Our target is the regulator of nucleoside diphosphate kinase from Flavobacteriaceae, possibly a single domain of it: MKYGSLILEKKEYIILKRLLNLSANYKEDTRKYSIKRLEAELKNAVINDDELVPLDVVRFNSEITVATDDGWKNTFELVTPNEKNYQNNKVSVLTPMGSAVMGYAQDDIIDWEFPGGIKKLRIVNVKQNKSNKHYQL

Our starting design is a minibinder of 73 residues: SYAYWERKLDEFLRTGDEGALDTVRAFTPSAEILQRLLRAARRRADPEARRALDIYLRWTDGEVARIRREAGQ

The predicted pose of the binder on its target:
Amino acid sequence: MKYGSLILEKKEYIILKRLLNLSANYKEDTRKYSIKRLEAELKNAVINDDELVPLDVVRFNSEITVATDDGWKNTFELVTPNEKNYQNNKVSVLTPMGSAVMGYAQDDIIDWEFPGGIKKLRIVNVKQNKSNKHYQL
Amino acid sequence: SYAYWERKLDEFLRTGDEGALDTVRAFTPSAEILQRLLRAARRRADPEARRALDIYLRWTDGEVARIRREAGQ
């Protein structure tokens, strides 16, 4: 873990906590290993103002590329459930993958559960797609 | 709509690329939905594709059973 903890922007942290609370109360089917890990790691997360969040940290609307050692690779934009659109690679934070990467940084390695067992998932690239946030580019 | 995921499973059935299965698993929000999609694909699969789908289905059976046990407690 590059920065020693998850890093989240203040407003995004509030949104994420709300989404996780709603999921826990009403969709038991969505309580997966990665969501449980995210909830545990949020307890020690660093919460920063927008300008203090490093540009290589996974946030809402980041474009992320992930890969495993066995050649599986995917690129997606991390979004809220209301913004999901799988045809445009907009993937909800509440999916197994979305919850696994939220608040991590580029080059971080995360344990990921595949049907054959746990493998290493590497965050290959993080790109911020907010055009009006030029301080972060 | 599950049309995007159905197309990904059809891609697996056509090419044998198991990466499409990992993608469907990674981004499908519920184990029950995943299980339904995989069972539908299995009905269309040749024997080699069924072998791969059965590995994923056995994994989803474990996940669904665990989720139901925890919800019933």

None of these binders has been made or tested, so the structures and binding effects are all predictions.

Let's begin with the site. The binder has four helices, and the second lies against target strand residues W72, N74, F76, V91 and W112, along with M97 from a helix and F114 from a loop. Binder helix 1 reaches the target's Y86 and Q87. Helix 4 passes the target's E113 and P115 and continues to a charged stretch from D29 to K36, which also meets the start of binder helix 3.

We compare each mutant with the working design, meaning the best one so far.

## Mutant 1: E63V

We start in binder helix 4 with E63V, replacing a glutamate that sits near another negative charge, the target's E113. The mutant ranks far worse, and we keep the starting design. No reliable bound structure emerges, so contacts cannot explain the loss. Removing an apparent repulsion is no guarantee of improvement, and valine's poor fit to helices may contribute here.

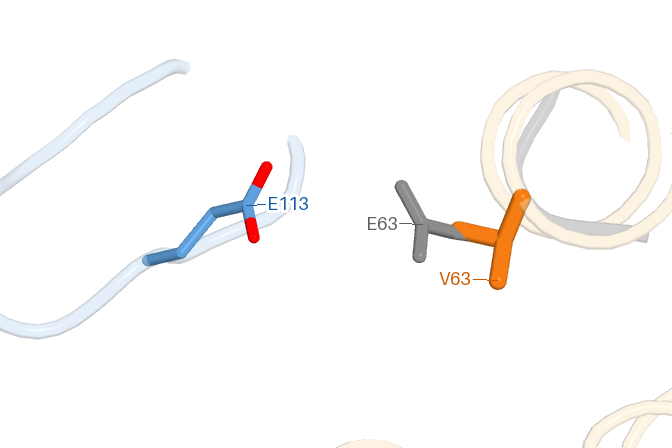
E63V is overlaid on the earlier pose near target E113, with the old side chain gray, the new one orange and target residues blue. These views use one predicted model apiece and draw its polar contacts as dashes; the text goes by what most predictions agree on, which may be fewer bonds.

## Mutant 2: D22I

Now take D22I in helix 2, where the aspartate rests against the target's W72 and F114. Predicted binding is stronger, and this becomes the working design. Isoleucine touches the same rings, which probably prefer a hydrocarbon neighbor to a charge. The gain comes despite lost contacts nearby, including the hydrogen bond from binder T23 to target N74.

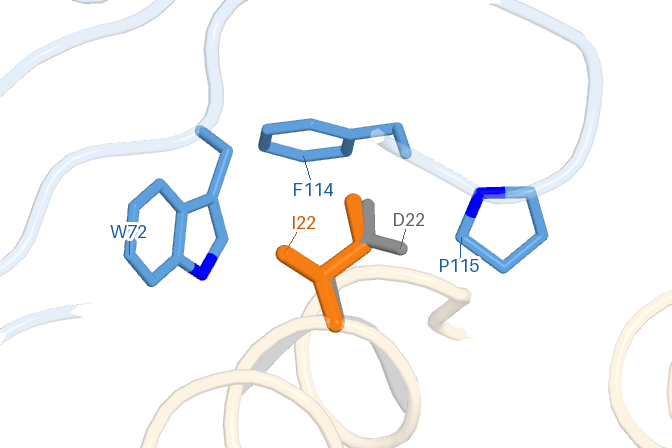
D22I is shown with target W72, F114 and P115.

## Mutant 3: W5D, R25V, F27L

Here W5D, R25V and F27L come together. Binder W5 leans on target Y86, R25 meets the target's R31, E113 and P115, and F27 lies against its N74, F76, V91 and M97. The combination ranks worse and is dropped.

D5 only grazes Y86. V25 contacts F114 and P115 but lacks the hydrogen bond to E113, and L27 trades N74 and F76 for Y86. Losing aromatic surface may be the cost, though we cannot separate the three mutations.

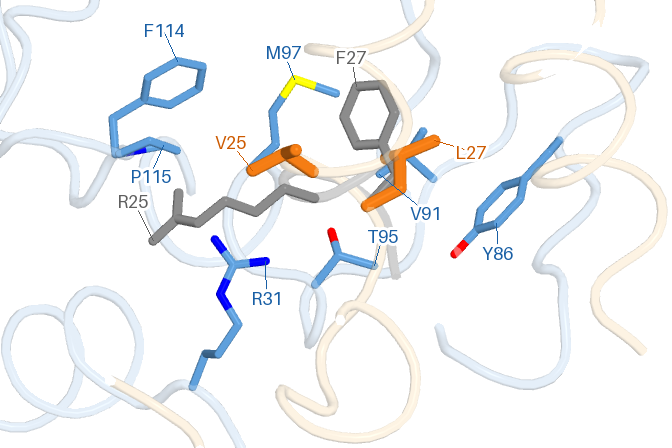
F27L and R25V appear with target residues including R31, Y86, V91, M97, F114 and P115.

## Mutant 4: A26M, A31Y, Y56I

Next come A26M, A31Y and Y56I. The backbones of binder A26 and A31 hydrogen-bond to target M97 and D29 respectively. A26 also sits against target M97 and W112, and Y56 against target P115. Predicted binding is far weaker, so we carry nothing forward. The binder has no dependable placement, perhaps because larger side chains crowd spots where the backbones approach closely.

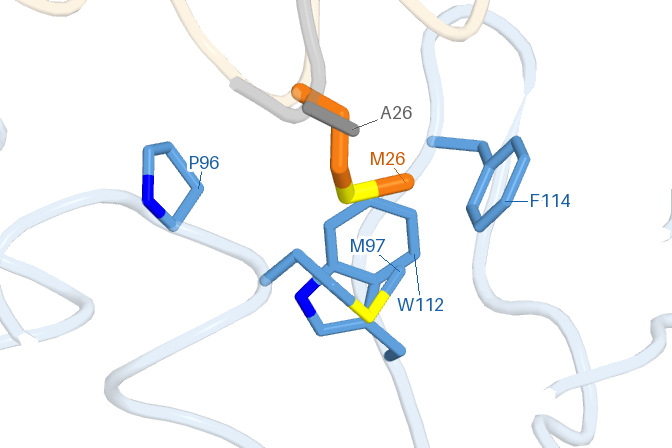
A26M is laid onto the earlier pose among target P96, M97, W112 and F114.

## Mutant 5: Y4Q

What about Y4Q? This helix 1 tyrosine lies against the target's Y86 and Q87. The mutant ranks far worse, and tyrosine stays. We have no trustworthy complex to inspect, though a flexible, polar glutamine may be a poor substitute for the ring's packing.

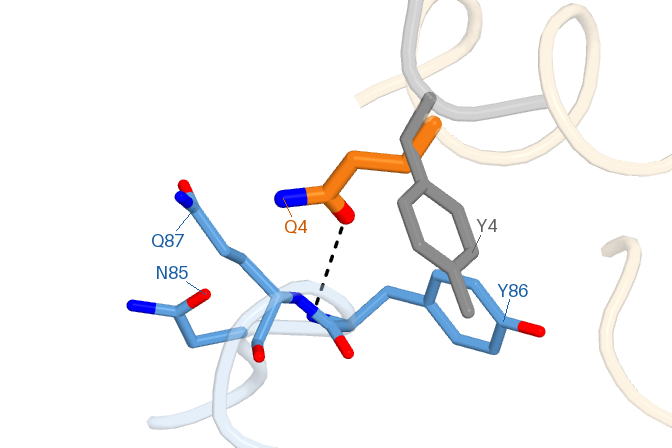
Y4Q is shown beside target N85, Y86 and Q87.

## Mutant 6: A26P

A26P changes the helix 2 alanine that touches target W112 and shares a backbone hydrogen bond with target M97. Predicted binding becomes much weaker, and we keep alanine. The modelled placement is uncertain, but the chemistry is suggestive: proline has no backbone amide hydrogen and can distort a helix, here just where it meets the target.

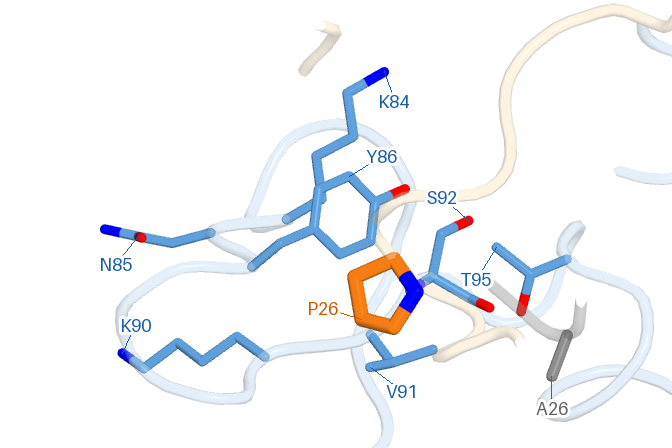
A26P is superimposed on the earlier pose with target residues including K84, Y86, V91 and T95.

## Mutant 7: E32A

Near the start of helix 3, E32A replaces a glutamate that contacts target D29, hydrogen-bonding through its backbone while bringing two negative charges together. The ranking is essentially unchanged, so E32 remains. Alanine hardly reaches D29, and the relief from repulsion may cancel against the lost contact.

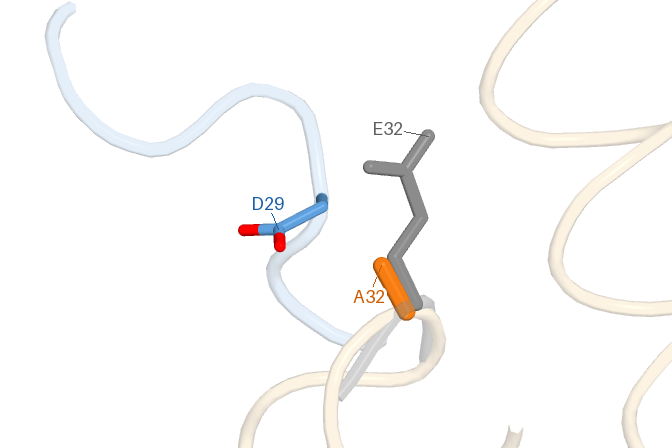
E32A appears next to target D29.

## Mutant 8: W5F, P29K, W59K

Consider W5F, P29K and W59K. Binder W5 touches target Y86, and W59 touches target E113. P29, in the loop after helix 2, rests on target T95 and bonds to the backbone of target R31. This mutant ranks far worse and is set aside. It yields no convincing complex, possibly because it loses both a rigid loop residue and broad aromatic surfaces.

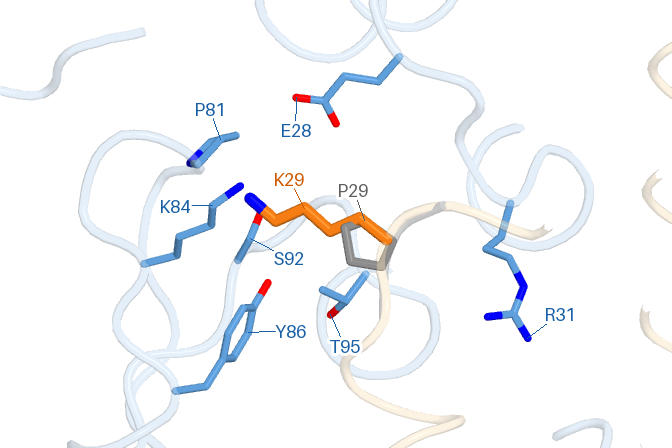
P29K is overlaid on the earlier pose near target residues including R31, K84 and T95.

## Mutant 9: T28Q, Y56V, E70Q

Now we combine T28Q, Y56V and E70Q. The binder's loop residue T28 brushes target R31 and P96, Y56 lies on target P115, and E70 forms a salt bridge with target K32. Predicted binding is far weaker, and the working design stands. With no reliable arrangement to examine, we can only suspect the missing ring, the missing charge or a crowded loop.

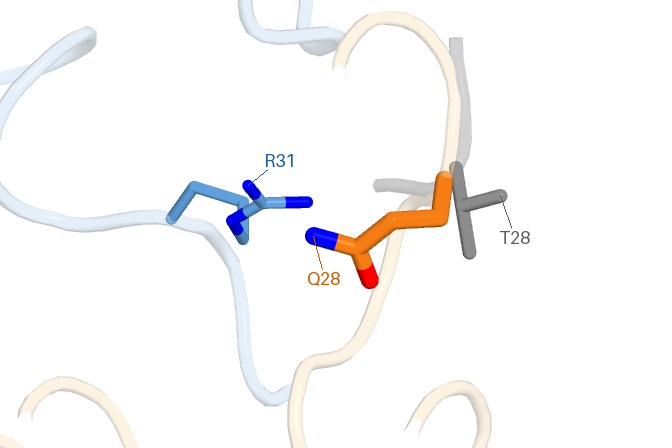
T28Q is placed on the earlier pose beside target R31.

## Mutant 10: R7H

R7H changes a helix 1 arginine in glancing contact with target Q87. The two designs rank about equally, and we keep arginine. Histidine makes no consistent contact with the target, which suggests that this position contributes little to the interface.

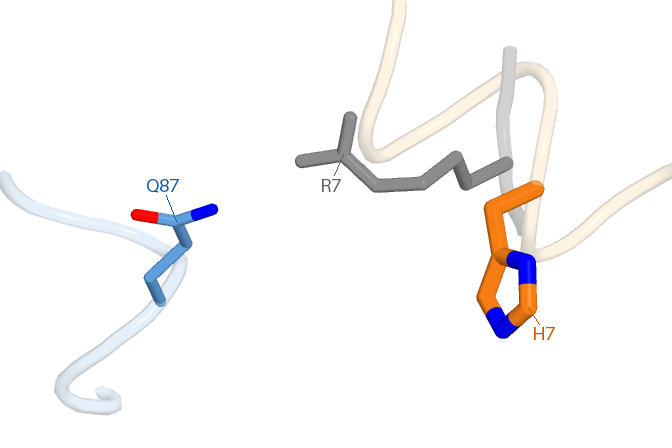
R7H is shown with target Q87.

## Mutant 11: Y56K

With Y56K, we change only the helix 4 tyrosine that rests on target P115. It ranks far worse, so Y56 stays. The complex cannot be modelled with confidence. Aromatic rings often stack well against proline, and losing that pairing would also fit the earlier mutants carrying isoleucine or valine here, although those had other mutations too.

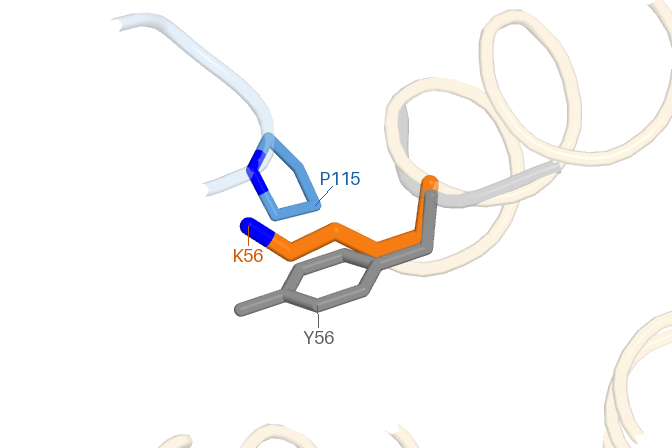
Y56K is laid onto the earlier pose next to target P115.

## Mutant 12: I67H

Farther along helix 4, I67H replaces an isoleucine lying against target D29. Predicted binding hardly moves, and we retain isoleucine. Histidine only skims the target's D29 and K32, so close hydrophobic packing seems dispensable at this polar edge.

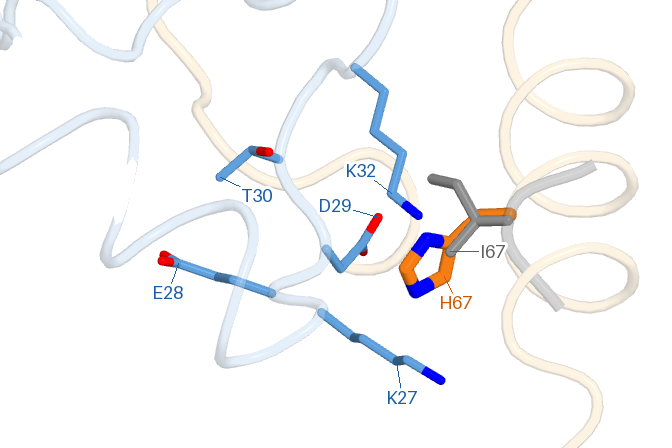
I67H appears alongside target K27, E28, D29, T30 and K32.

## Mutant 13: F27W

Back in helix 2, F27W enlarges the ring that meets target N74, F76, V91 and M97. This one ranks worse, and phenylalanine stays. Tryptophan gains a hydrogen bond to N74 and reaches the target's Y86 and N89, but leaves F76 and M97. The new contacts may not repay the loss of those hydrophobic partners.

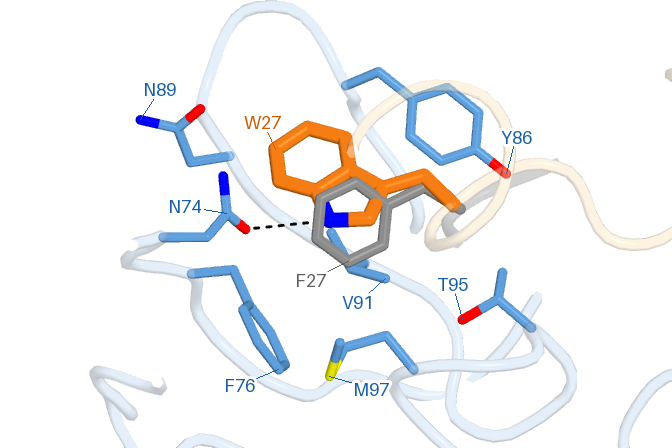
F27W is shown among target residues including N74, F76, Y86, N89, V91 and M97.

## Mutant 14: Y4V, A26L, W59K

Take Y4V, A26L and W59K together. Binder Y4 contacts target Y86 and Q87, A26 contacts target M97 and W112, and W59 contacts target E113. The result is much weaker predicted binding, and we keep none of them. No clear binding geometry emerges. Crowding at position 26 is plausible, but all three positions have changed in other poorly ranked mutants, so the cause stays open.

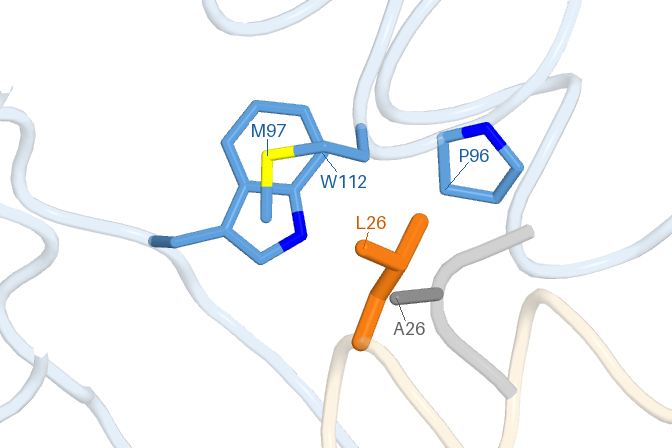
A26L appears with target P96, M97 and W112.

## Mutant 15: R25W

R25W replaces a helix 2 arginine that touches target P115, hydrogen-bonds to the backbone of target E113, and sits near the positive charge of target R31. The mutant ranks far better and becomes our working design.

Tryptophan keeps the position's backbone hydrogen bond to R31 and spreads across the target's P96, W112, F114 and P115. Elsewhere, binder P29, I55 and W59 gain contacts with target K84, P115 and Y33 respectively. A broad ring probably suits this patch of prolines and aromatics, and removing the charge repulsion may help too.

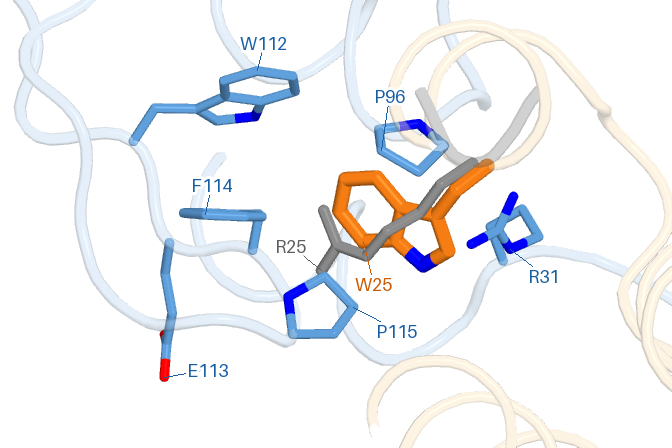
R25W is shown with target R31, P96, W112, E113, F114 and P115.

## Mutant 16: Y4P, I22L, R66E

Next are Y4P, I22L and R66E. In the current working design, Y4 touches target Y86, I22 touches target W72 and W112, and R66 lies near the similarly charged target K36. Predicted binding is stronger, and all three mutations enter the working design.

P4 rests on target Q87, L22 extends its contacts to target F114 and K119, and E66 lies against target K32 while forming a salt bridge with K36. Fuller packing and complementary charge are both plausible reasons, and proline is often tolerated in a helix's first turn. We cannot credit any one mutation.

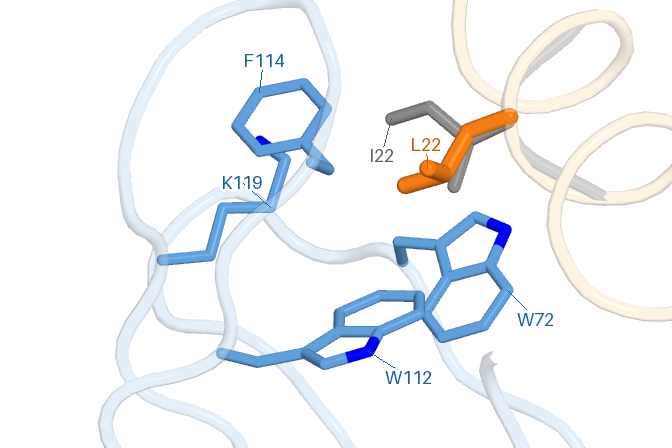
I22L appears among target W72, W112, F114 and K119.

## Mutant 17: L22F, F27D, L34S

Now look at L22F, F27D and L34S. Binder L22 meets target W72, W112, F114 and K119, F27 meets target W72, N74, V91 and M97, and L34 just brushes target R31. Together they rank worse, and we leave them behind.

F22 and S34 keep the same partners, while D27 gives up the ring's packing for a salt bridge with target K84. That exchange is the likeliest cost, though it is not tested alone. Binder P4 and E63 also lose contacts.

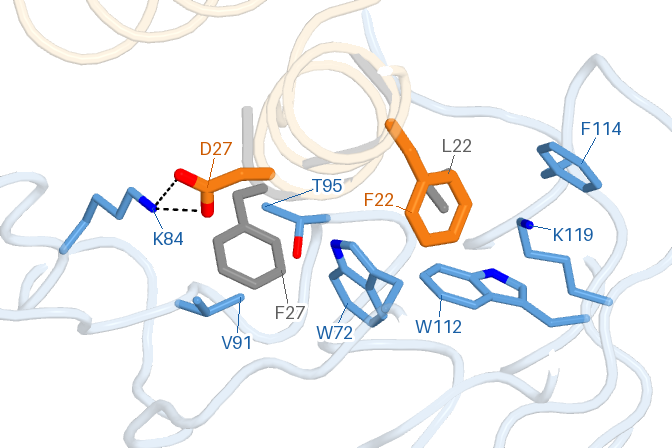
F27D and L22F are shown with target residues including W72, K84, V91, W112 and F114.

## Mutant 18: F27W

We return to F27W, now with the binder's phenylalanine against target W72, N74, V91 and M97. Predicted binding is about the same, so we keep F27. Tryptophan leaves W72, retains the other partners, and adds target F76, Y86 and N89. Reaching F76 and M97 this time may explain why a mutation that hurt earlier is tolerated in these surroundings.

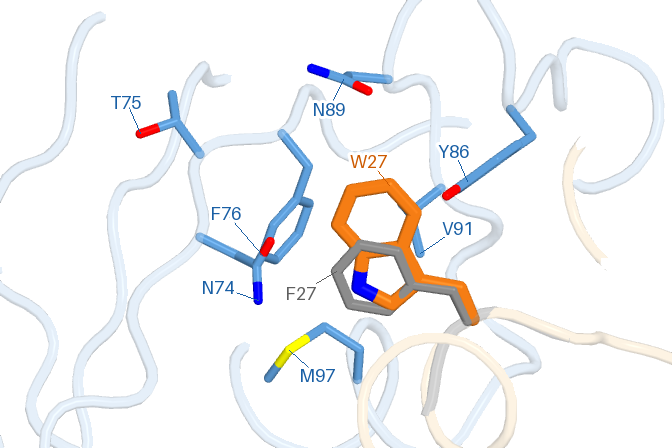
F27W appears with target residues including N74, F76, Y86, N89, V91 and M97.

## What the target asks of a binder

The best design carries Y4P, D22L, R25W and R66E relative to the start. It ranks far better than the starting design, and its interface is predicted with confidence.

Here is its sequence: SYAPWERKLDEFLRTGDEGALLTVWAFTPSAEILQRLLRAARRRADPEARRALDIYLRWTDGEVAEIRREAGQ

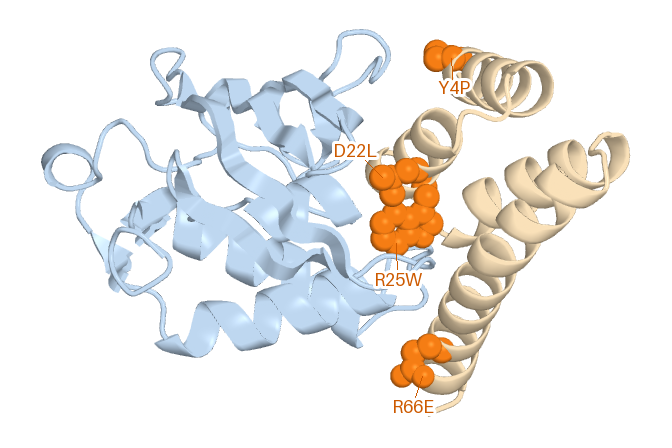
The final complex shows the target in pale blue and the binder in pale orange, with side chains that differ from the start as orange spheres.

The predictions favor a hydrophobic face on binder helix 2. The clearest single gain comes from tryptophan at 25, against the target's P96, W112, F114 and P115. Position 22 favors isoleucine or leucine beside target W72. Position 27 favors phenylalanine over target V91 and M97, with tryptophan tolerated in one setting. Alanine at 26 sits close enough for a backbone bond to target M97, and every mutant replacing it ranks far worse.

On helix 4, the predictions favor keeping Y56 against target P115 and, less directly, W59. They also favor glutamates: in the final model, binder E63, E66 and E70 form salt bridges with the target's basic stretch of R31, K32 and K36, although only E63 is tested alone. Binder position 4 accommodates tyrosine or, in combination, proline, while glutamine fares badly. Positions 7, 32 and 67 tolerate the mutations tried.

For stronger predicted binding, then, avoid proline and probably bulk at binder position 26, preserve the rings at 27 and 56, and be wary of removing a charge, as at 63, merely because a like charge lies nearby.